# Antibody substitutions against a SnoaL-like protein

Our target was a SnoaL-like domain-containing protein from *Pseudoalteromonas luteoviolacea*.

Target sequence: MKYLMLPLLFLAGCSSTSSVDENTKRLCENTLYQYTQIRDKGTTSQYLSLFTKDASFTVKRFGIELNGSKELADRFESARTKNKSVHLLTSGDVYVSAEGQLKAASNFILFMKEKNADVETKVLSGRYIDNLVISNNKCLFQTRDVIVDRIDTL

Starting antibody Fv, with heavy (H:) and light (L:) chains each numbered sequentially: VH: QVQLVQSGAEVKKPGASVKVSCKASGYTFEIARVHWVRQAPGQGLEWMGTIQVFFGDTNYAQKFQGRVSMTRDTSTSTVYMELSSLRYEDTAVYYCARSNYSVTYVRGKYHVKAKEYWGQGTLVTVSS VL: QSVLTQPASVSGSPGQSITISCTGTSSDVGRGFRVSWYQQHPGKAPKLMIYENTNRLSGVSSRFSGSKSGNTASLTISGLQAEDEADYYCFSRANASYWVFGGGTKLTVL

In silico complex, binder last:
């Protein structure tokens, strides 16, 4: 009889679970939530504070690729001037990859509409795939890749 | 089947403006990034600028700043390029080109497939 | 200002392999901006052959391959055929704001 209480011996197999300590997880979850608020209502300085100086941000489906603080700032300011947006973070997971990289995977819904125009509201649904670093007791995006799964209208 | 159909050839005098259209059919227009590229006779390809159709963002090559305007009309699936203050050296074939990317993310890896489409080109001749 | 440098011309005999280089800087190609390769026959619109440095577009012959090392991207065409005679352009982002073509390379098949 082979009782798989051997999984208790395989608690070393907890390598299949996140090895992220609780403080690191909390810091990074804060950054995930702050992104949505700051992206919609924050200042450029607050937005850049979420990223490393050489961070990248991509939305490959739309052909968007931003590298470094200046490009991130320019796109943020342009988008805020042009559109009213509400980002909702609907789930998130902070973990360490097999390669030791601190990562996050999260789901979002974005409502957006061009300001001062009689146009339909667009609803984007998708995922954020992030590489993160801890710096000065803060979790920062080193990369944020946006995967757009659905585009709908209201 | 996907096509990009551009407006017809134009003859313009120096100092005039030209507006070239690029209409998409058979594919999802609203997510595209469209590049405008020109080629003068006997010359290489020259990137003029780009428009991200969904967001309406534009970026123009420094050479054309102040003379070029790129717009879109999502209701007709059309992008436009307008070049003003035309000069003899603006004589060229003007192309619109779009790339669409399909992205999947499985087991920590991106799988990217691209399709790209080019318009047939629009000859703009600047002469007196 | 970003410039992608290509040789003005290259030549080869049928059946041979040739390589066309596209050299940028550590700020663009070397930074990780991805390179595309276009083929253009006279009187025709350019045709995308390679994207994302190495990926062949669907329907492009496996004789075409792309690579990138440091600041240089390369297009290699093996088993040269007469119809490969064309102009070849590399294309990359220079930064988030704009893209740039290389100067083009005329491939002659002897």

Every complex here was modeled, and every binding outcome is a prediction drawn from those models rather than a measurement.

## H:Y110E

We began in CDR-H3, where H:Tyr110 hydrogen-bonded to the target's Asp145 and rested against it and Ile147. (Residues without a prefix always belong to the target.) With glutamate there, the mutant was predicted to bind more weakly, and the starting design remained our baseline. No reliable pose emerged, but the substitution probably cost the ring's packing while bringing a negative charge toward Asp145.

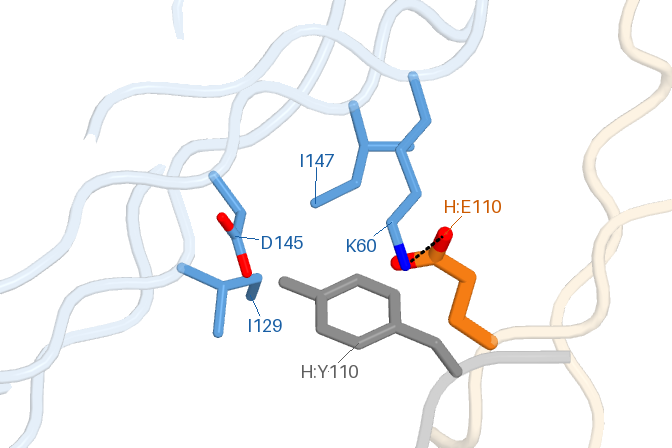
H:Y110E near Asp145 and Ile147, with the old side chain in gray, the new one in orange and target residues in blue. In every panel, a dashed line is a polar contact in that particular model; a bond that most other predictions lack is treated as absent in the text.

## H:F54R, H:Y101R and H:Y105F

In CDR-H2, H:Phe54 nestled among Phe62, Met112, Lys122, Leu124 and Ile151. In CDR-H3, H:Tyr101 grazed Lys60 and Arg61, and H:Tyr105 lay against Ile129 and Ile147. Changing all three gave much weaker predicted binding, so we kept the baseline.

The model could not place this mutant with confidence. An arginine in the largely hydrophobic pocket beside Lys122 was a natural suspect, although the other substitutions may have contributed.

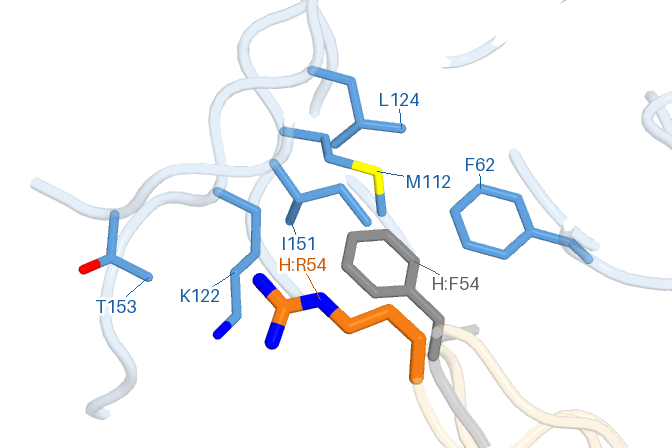
H:F54R, overlaid on the baseline pose, among Phe62, Met112, Lys122, Leu124 and Ile151.

## H:I31G, H:Y105R and L:A96Q

H:Ile31, in CDR-H1, touched Phe62, and H:Tyr105 covered Ile129 and Ile147. In CDR-L3, L:Ala96 sat against Glu71 and hydrogen-bonded to it through its own backbone. This combination was expected to bind more weakly and was dropped.

There was no dependable pose to inspect. Lost packing at H:31, a new charge at H:105 or crowding at L:96 could each have been responsible.

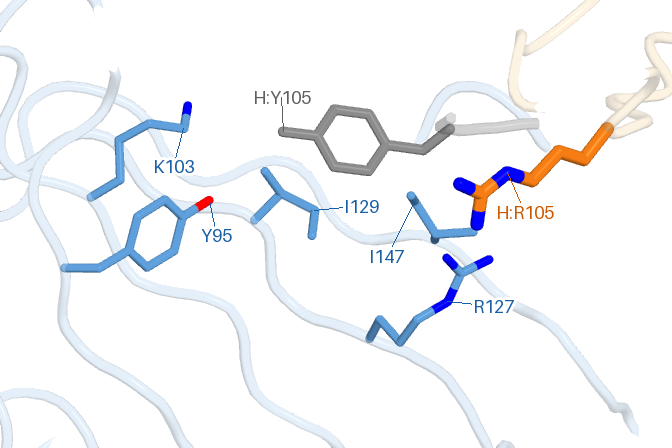
H:Y105R, overlaid on the baseline pose, near Arg127, Ile129 and Ile147.

## H:F55L

Back in CDR-H2, H:Phe55 pressed against Phe62, Ile64 and Met112. Would leucine do the same job? The prediction was weaker binding, and phenylalanine stayed. The pose was uncertain, but since leucine is also hydrophobic, the patch seemed to need the size or flat face of the ring.

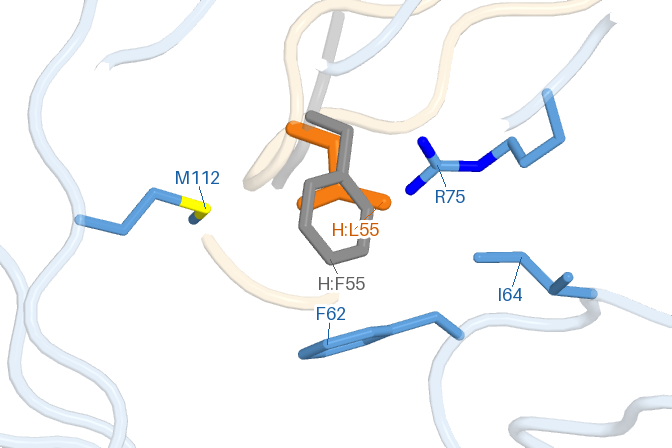
H:F55L beside Phe62, Ile64 and Met112.

## H:D57E and H:T104Y

H:Asp57, also in CDR-H2, formed salt bridges with the helical residues Arg75 and Lys82, while H:Thr104 in CDR-H3 had no consistent partner on the target. The double mutant was predicted to bind more tightly and became the baseline.

H:Glu57 kept the bridge to Arg75 and now lay along that side chain, though it missed Lys82. H:Tyr104 made no lasting contact. Elsewhere, the H:Tyr110 hydrogen bond to Asp145 and a salt bridge from L:Arg93 to Glu65 disappeared. Glutamate's longer reach may have helped, but the contacts did not clearly explain the gain, and neither substitution was tried alone.

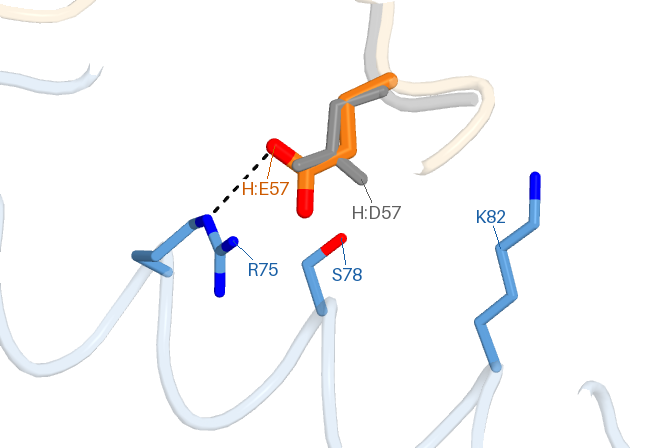
H:D57E near Arg75, Ser78 and Lys82.

## H:Q52E

H:Gln52, in CDR-H2, hydrogen-bonded to the backbone of Phe62. Swapping its amide for a carboxylate made the modeled binding far weaker, and we discarded the mutant. It gave no trustworthy pose. Glutamine can donate a hydrogen bond to a backbone carbonyl and charged glutamate cannot, which may be why so small a change mattered.

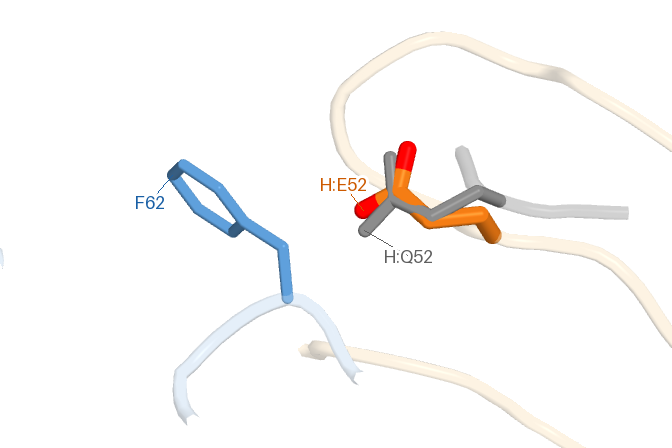
H:Q52E next to Phe62.

## H:F54I

We then returned to H:Phe54, in its pocket of Phe62, Met112, Lys122, Leu124 and Ile151. The isoleucine mutant was predicted to bind much more weakly, leaving the baseline unchanged. Its placement was unresolved, but a shorter, branched side chain probably could not fill the space as the ring had.

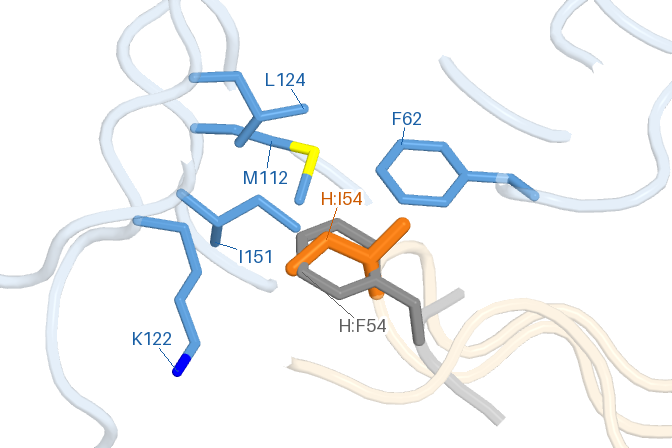
H:F54I among Phe62, Met112, Lys122, Leu124 and Ile151.

## L:A96V

L:Ala96 lay close against Glu71, with its backbone hydrogen-bonded to that residue. Valine brought a large drop in predicted binding, so alanine stayed. With no settled pose, we could only infer that the extra bulk crowded this close approach. That would also fit the earlier mutant carrying glutamine here.

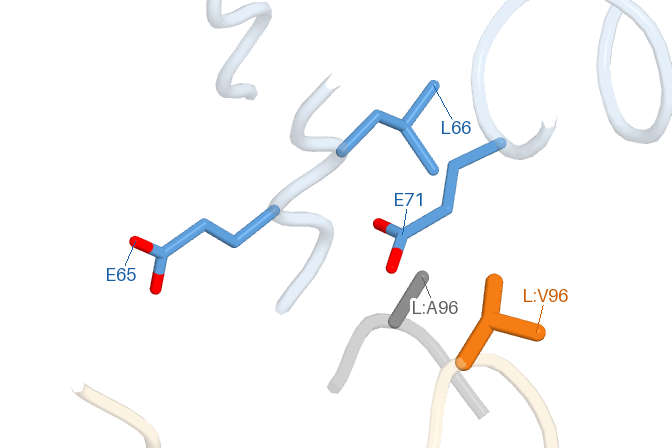
L:A96V near Glu65, Leu66 and Glu71.

## H:Q52E and H:F54I

Next, two familiar substitutions came together, replacing both the glutamine bonded to the Phe62 backbone and the ring in the neighboring pocket. The pair was predicted to bind more weakly than the baseline and was set aside, although the loss was smaller than for either alone.

Here the antibody shifted. H:Glu52 touched Phe62 without the hydrogen bond, and H:Ile54 reached Phe62, Lys122 and Ile151 but no longer Met112 or Leu124. H:Ala32 took over from H:Ile31 against Arg61 and Phe62, while H:Arg33 moved its backbone partner from Gly63 to Phe62. That rearrangement may have offered partial compensation.

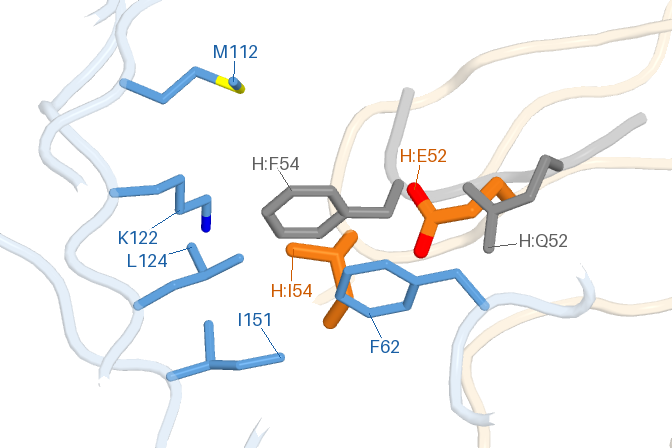
H:F54I and H:Q52E with Phe62, Met112, Lys122, Leu124 and Ile151.

## L:R93N

In the baseline, L:Arg93 of CDR-L3 hydrogen-bonded to the backbone of Gly63. With asparagine, predicted binding was essentially unchanged, and we retained arginine. The shorter side chain made no persistent contact, suggesting that the original bond contributed little in this setting.

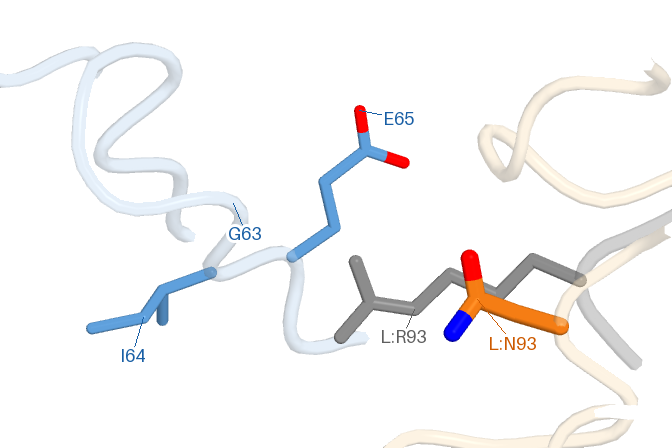
L:R93N near Gly63, Ile64 and Glu65.

## H:Y105Q, L:R31N and L:R34K

H:Tyr105 now leaned on Arg127. In CDR-L1, L:Arg31 touched Asn67 and paired with Glu71, while L:Arg34 paired with Glu65 but sat near the like charge of Lys60. The triple mutant was expected to bind about as tightly as the baseline and was not carried forward.

H:Gln105 only brushed Arg127, L:Asn31 only brushed Asn67, and L:Lys34 had no regular contact. Meanwhile, H:Tyr110 picked up Ile129, and L:Glu52 was no longer close to Glu65. Relief of like-charge repulsion may have offset the lost salt bridges.

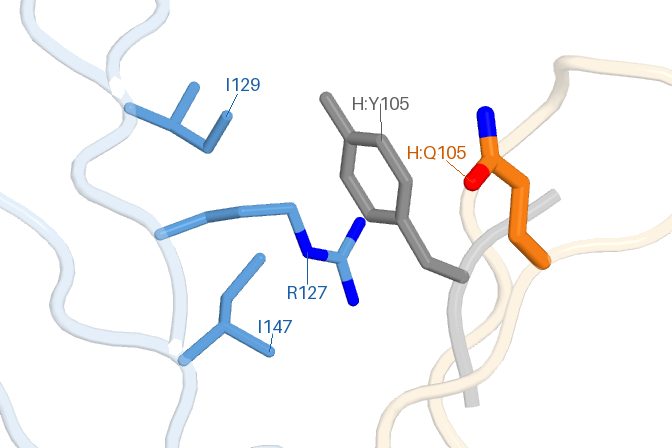
H:Y105Q near Arg127, Ile129 and Ile147.

## H:Q52N, H:F55Y and L:R34E

These substitutions altered the H:Gln52 bond to Phe62, the H:Phe55 ring against Phe62, Ile64 and Met112, and the L:Arg34 charge between Glu65 and Lys60. Together they were predicted to bind far more weakly, and the baseline stood.

No convincing pose was found. Asparagine may have been too short, tyrosine may have buried its hydroxyl, or glutamate may have repelled Glu65. We could not separate these possibilities.

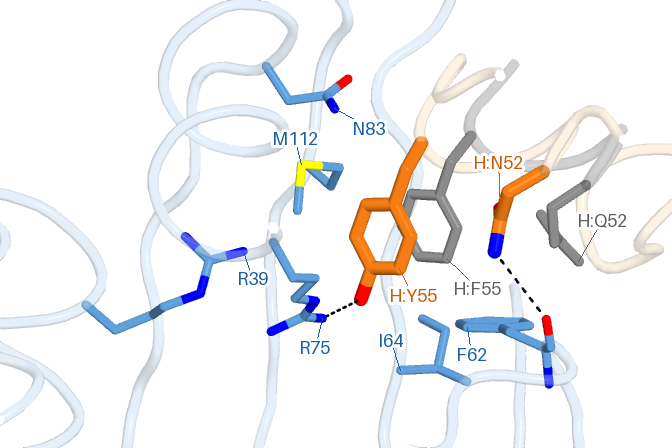
H:F55Y and H:Q52N near Phe62, Ile64, Arg75 and Met112.

## H:V112I

H:Val112, in CDR-H3, rested against Lys60. Lengthening it to isoleucine weakened the predicted binding, so valine remained.

The Lys60 contact survived, and the differences appeared in the light chain. L:Arg31 gained a hydrogen bond to the Asn67 backbone and L:Glu52 moved clear of Glu65, but L:Ala96 lost its bond to Glu71. That loss might have mattered, though these mixed changes gave no clear explanation.

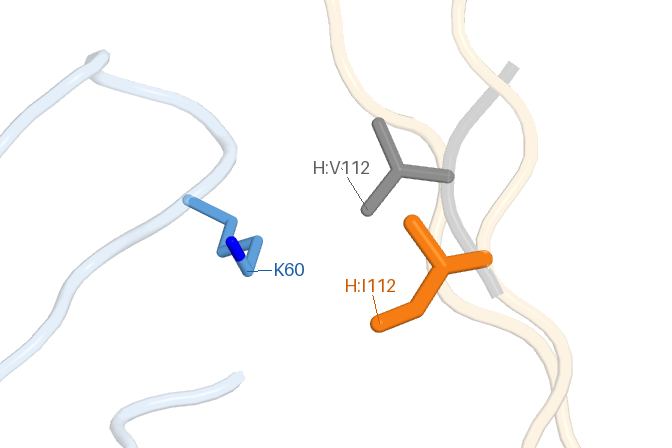
H:V112I beside Lys60.

## H:Y105W, L:R31Y and L:G32Y

H:Tyr105 lay against Arg127, L:Arg31 engaged Asn67 and Glu71, and its CDR-L1 neighbor L:Gly32 had no stable contact. With aromatic substitutions at all three, the mutant was predicted to bind more tightly, and it became the new baseline.

H:Trp105 reached Ile129 as well as Arg127. L:Tyr31 lay on Ser56 and Asn67 and hydrogen-bonded to Glu65. L:Tyr32 settled against Glu65, Asn67 and Glu71, with hydrogen bonds to Glu71 and to the backbones of Glu65 and Asn67. L:Arg93 also regained its Glu65 salt bridge.

Tyrosine offers both a broad ring and a hydrogen-bonding hydroxyl, which plausibly suited this polar surface. The changes at L:32 were the most striking, but the gain belonged to the set.

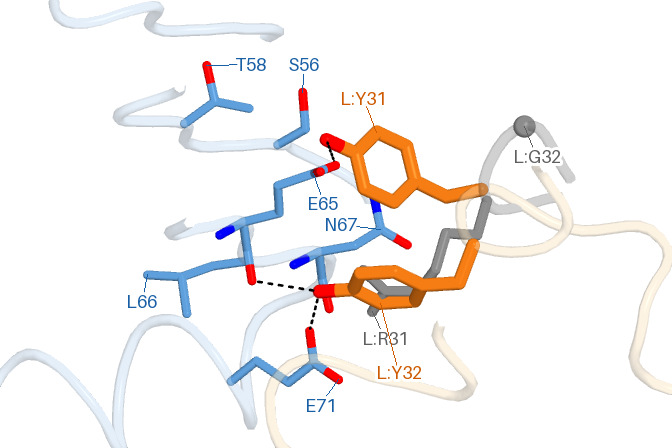
L:R31Y and L:G32Y with Ser56, Glu65, Asn67 and Glu71.

## H:R33L

H:Arg33, in CDR-H1, hydrogen-bonded to the backbone of Gly63. Leucine gave tighter predicted binding, and we carried it forward. It traded that bond for direct packing against Gly63. Glycine leaves its backbone exposed, and a compact nonpolar group may have covered it without the cost of partly burying a charge.

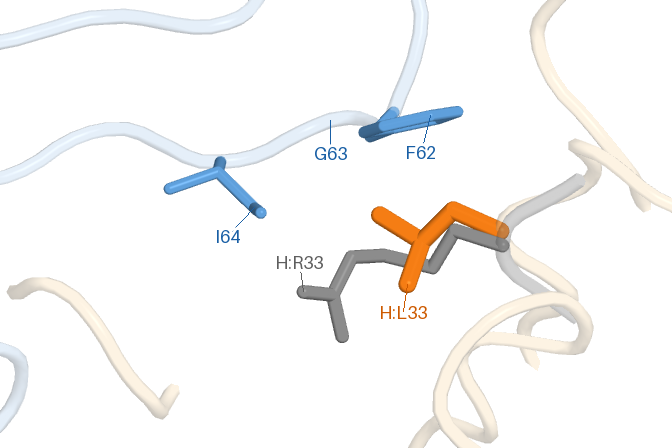
H:R33L near Phe62, Gly63 and Ile64.

## H:I31T

Nearby, H:Ile31 sat against Arg61 and Phe62. The threonine mutant was predicted to bind more tightly and replaced the baseline. It touched the same residues, so the contacts did not account for the improvement. Perhaps a smaller, more polar branched side chain was more comfortable beside Arg61.

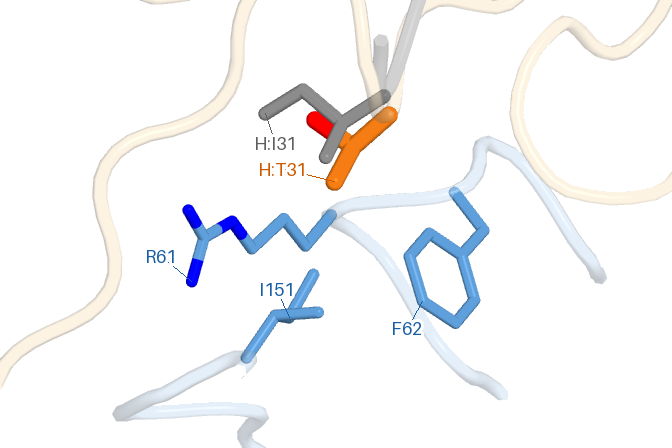
H:I31T beside Arg61 and Phe62.

## What the target wanted from a binder

The best design carried H:I31T, H:R33L, H:D57E, H:T104Y, H:Y105W, L:R31Y and L:G32Y. It was predicted to bind much more tightly than the start, with a confidently modeled interface.

Its sequence was: VH: QVQLVQSGAEVKKPGASVKVSCKASGYTFETALVHWVRQAPGQGLEWMGTIQVFFGETNYAQKFQGRVSMTRDTSTSTVYMELSSLRYEDTAVYYCARSNYSVYWVRGKYHVKAKEYWGQGTLVTVSS VL: QSVLTQPASVSGSPGQSITISCTGTSSDVGYYFRVSWYQQHPGKAPKLMIYENTNRLSGVSSRFSGSKSGNTASLTISGLQAEDEADYYCFSRANASYWVFGGGTKLTVL

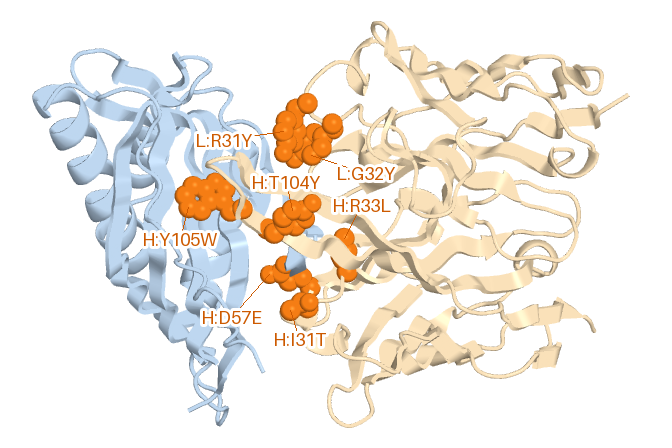
The final complex, with the target in pale blue, the binder in pale orange and side chains that differ from the start as orange spheres.

So what did the predictions favor? Around Phe62 and Met112, they favored phenylalanines at H:54 and H:55, supported by a neutral hydrogen-bonding glutamine at H:52. Beside these, they preferred threonine at H:31 and nonpolar leucine at H:33, over Gly63.

Toward the target's charged residues, they favored an acid at H:57, where glutamate reached both Arg75 and Lys82 in the final model, and tyrosine at H:110 against Asp145 and Ile147. Along Glu65, Asn67 and Glu71, the preferred arrangement had tyrosines at L:31 and L:32 and a small alanine at L:96. The evidence for H:Tyr104 and H:Trp105 was thinner, since both arrived with other substitutions and neither figured among the final contacts.

The predictions argued against aliphatic replacements for the CDR-H2 rings, acids at H:52 or H:110, and extra bulk at L:96 or H:112. Overall, they favored close packing with well-placed hydrogen bonds, while several of the starting arginines appeared replaceable.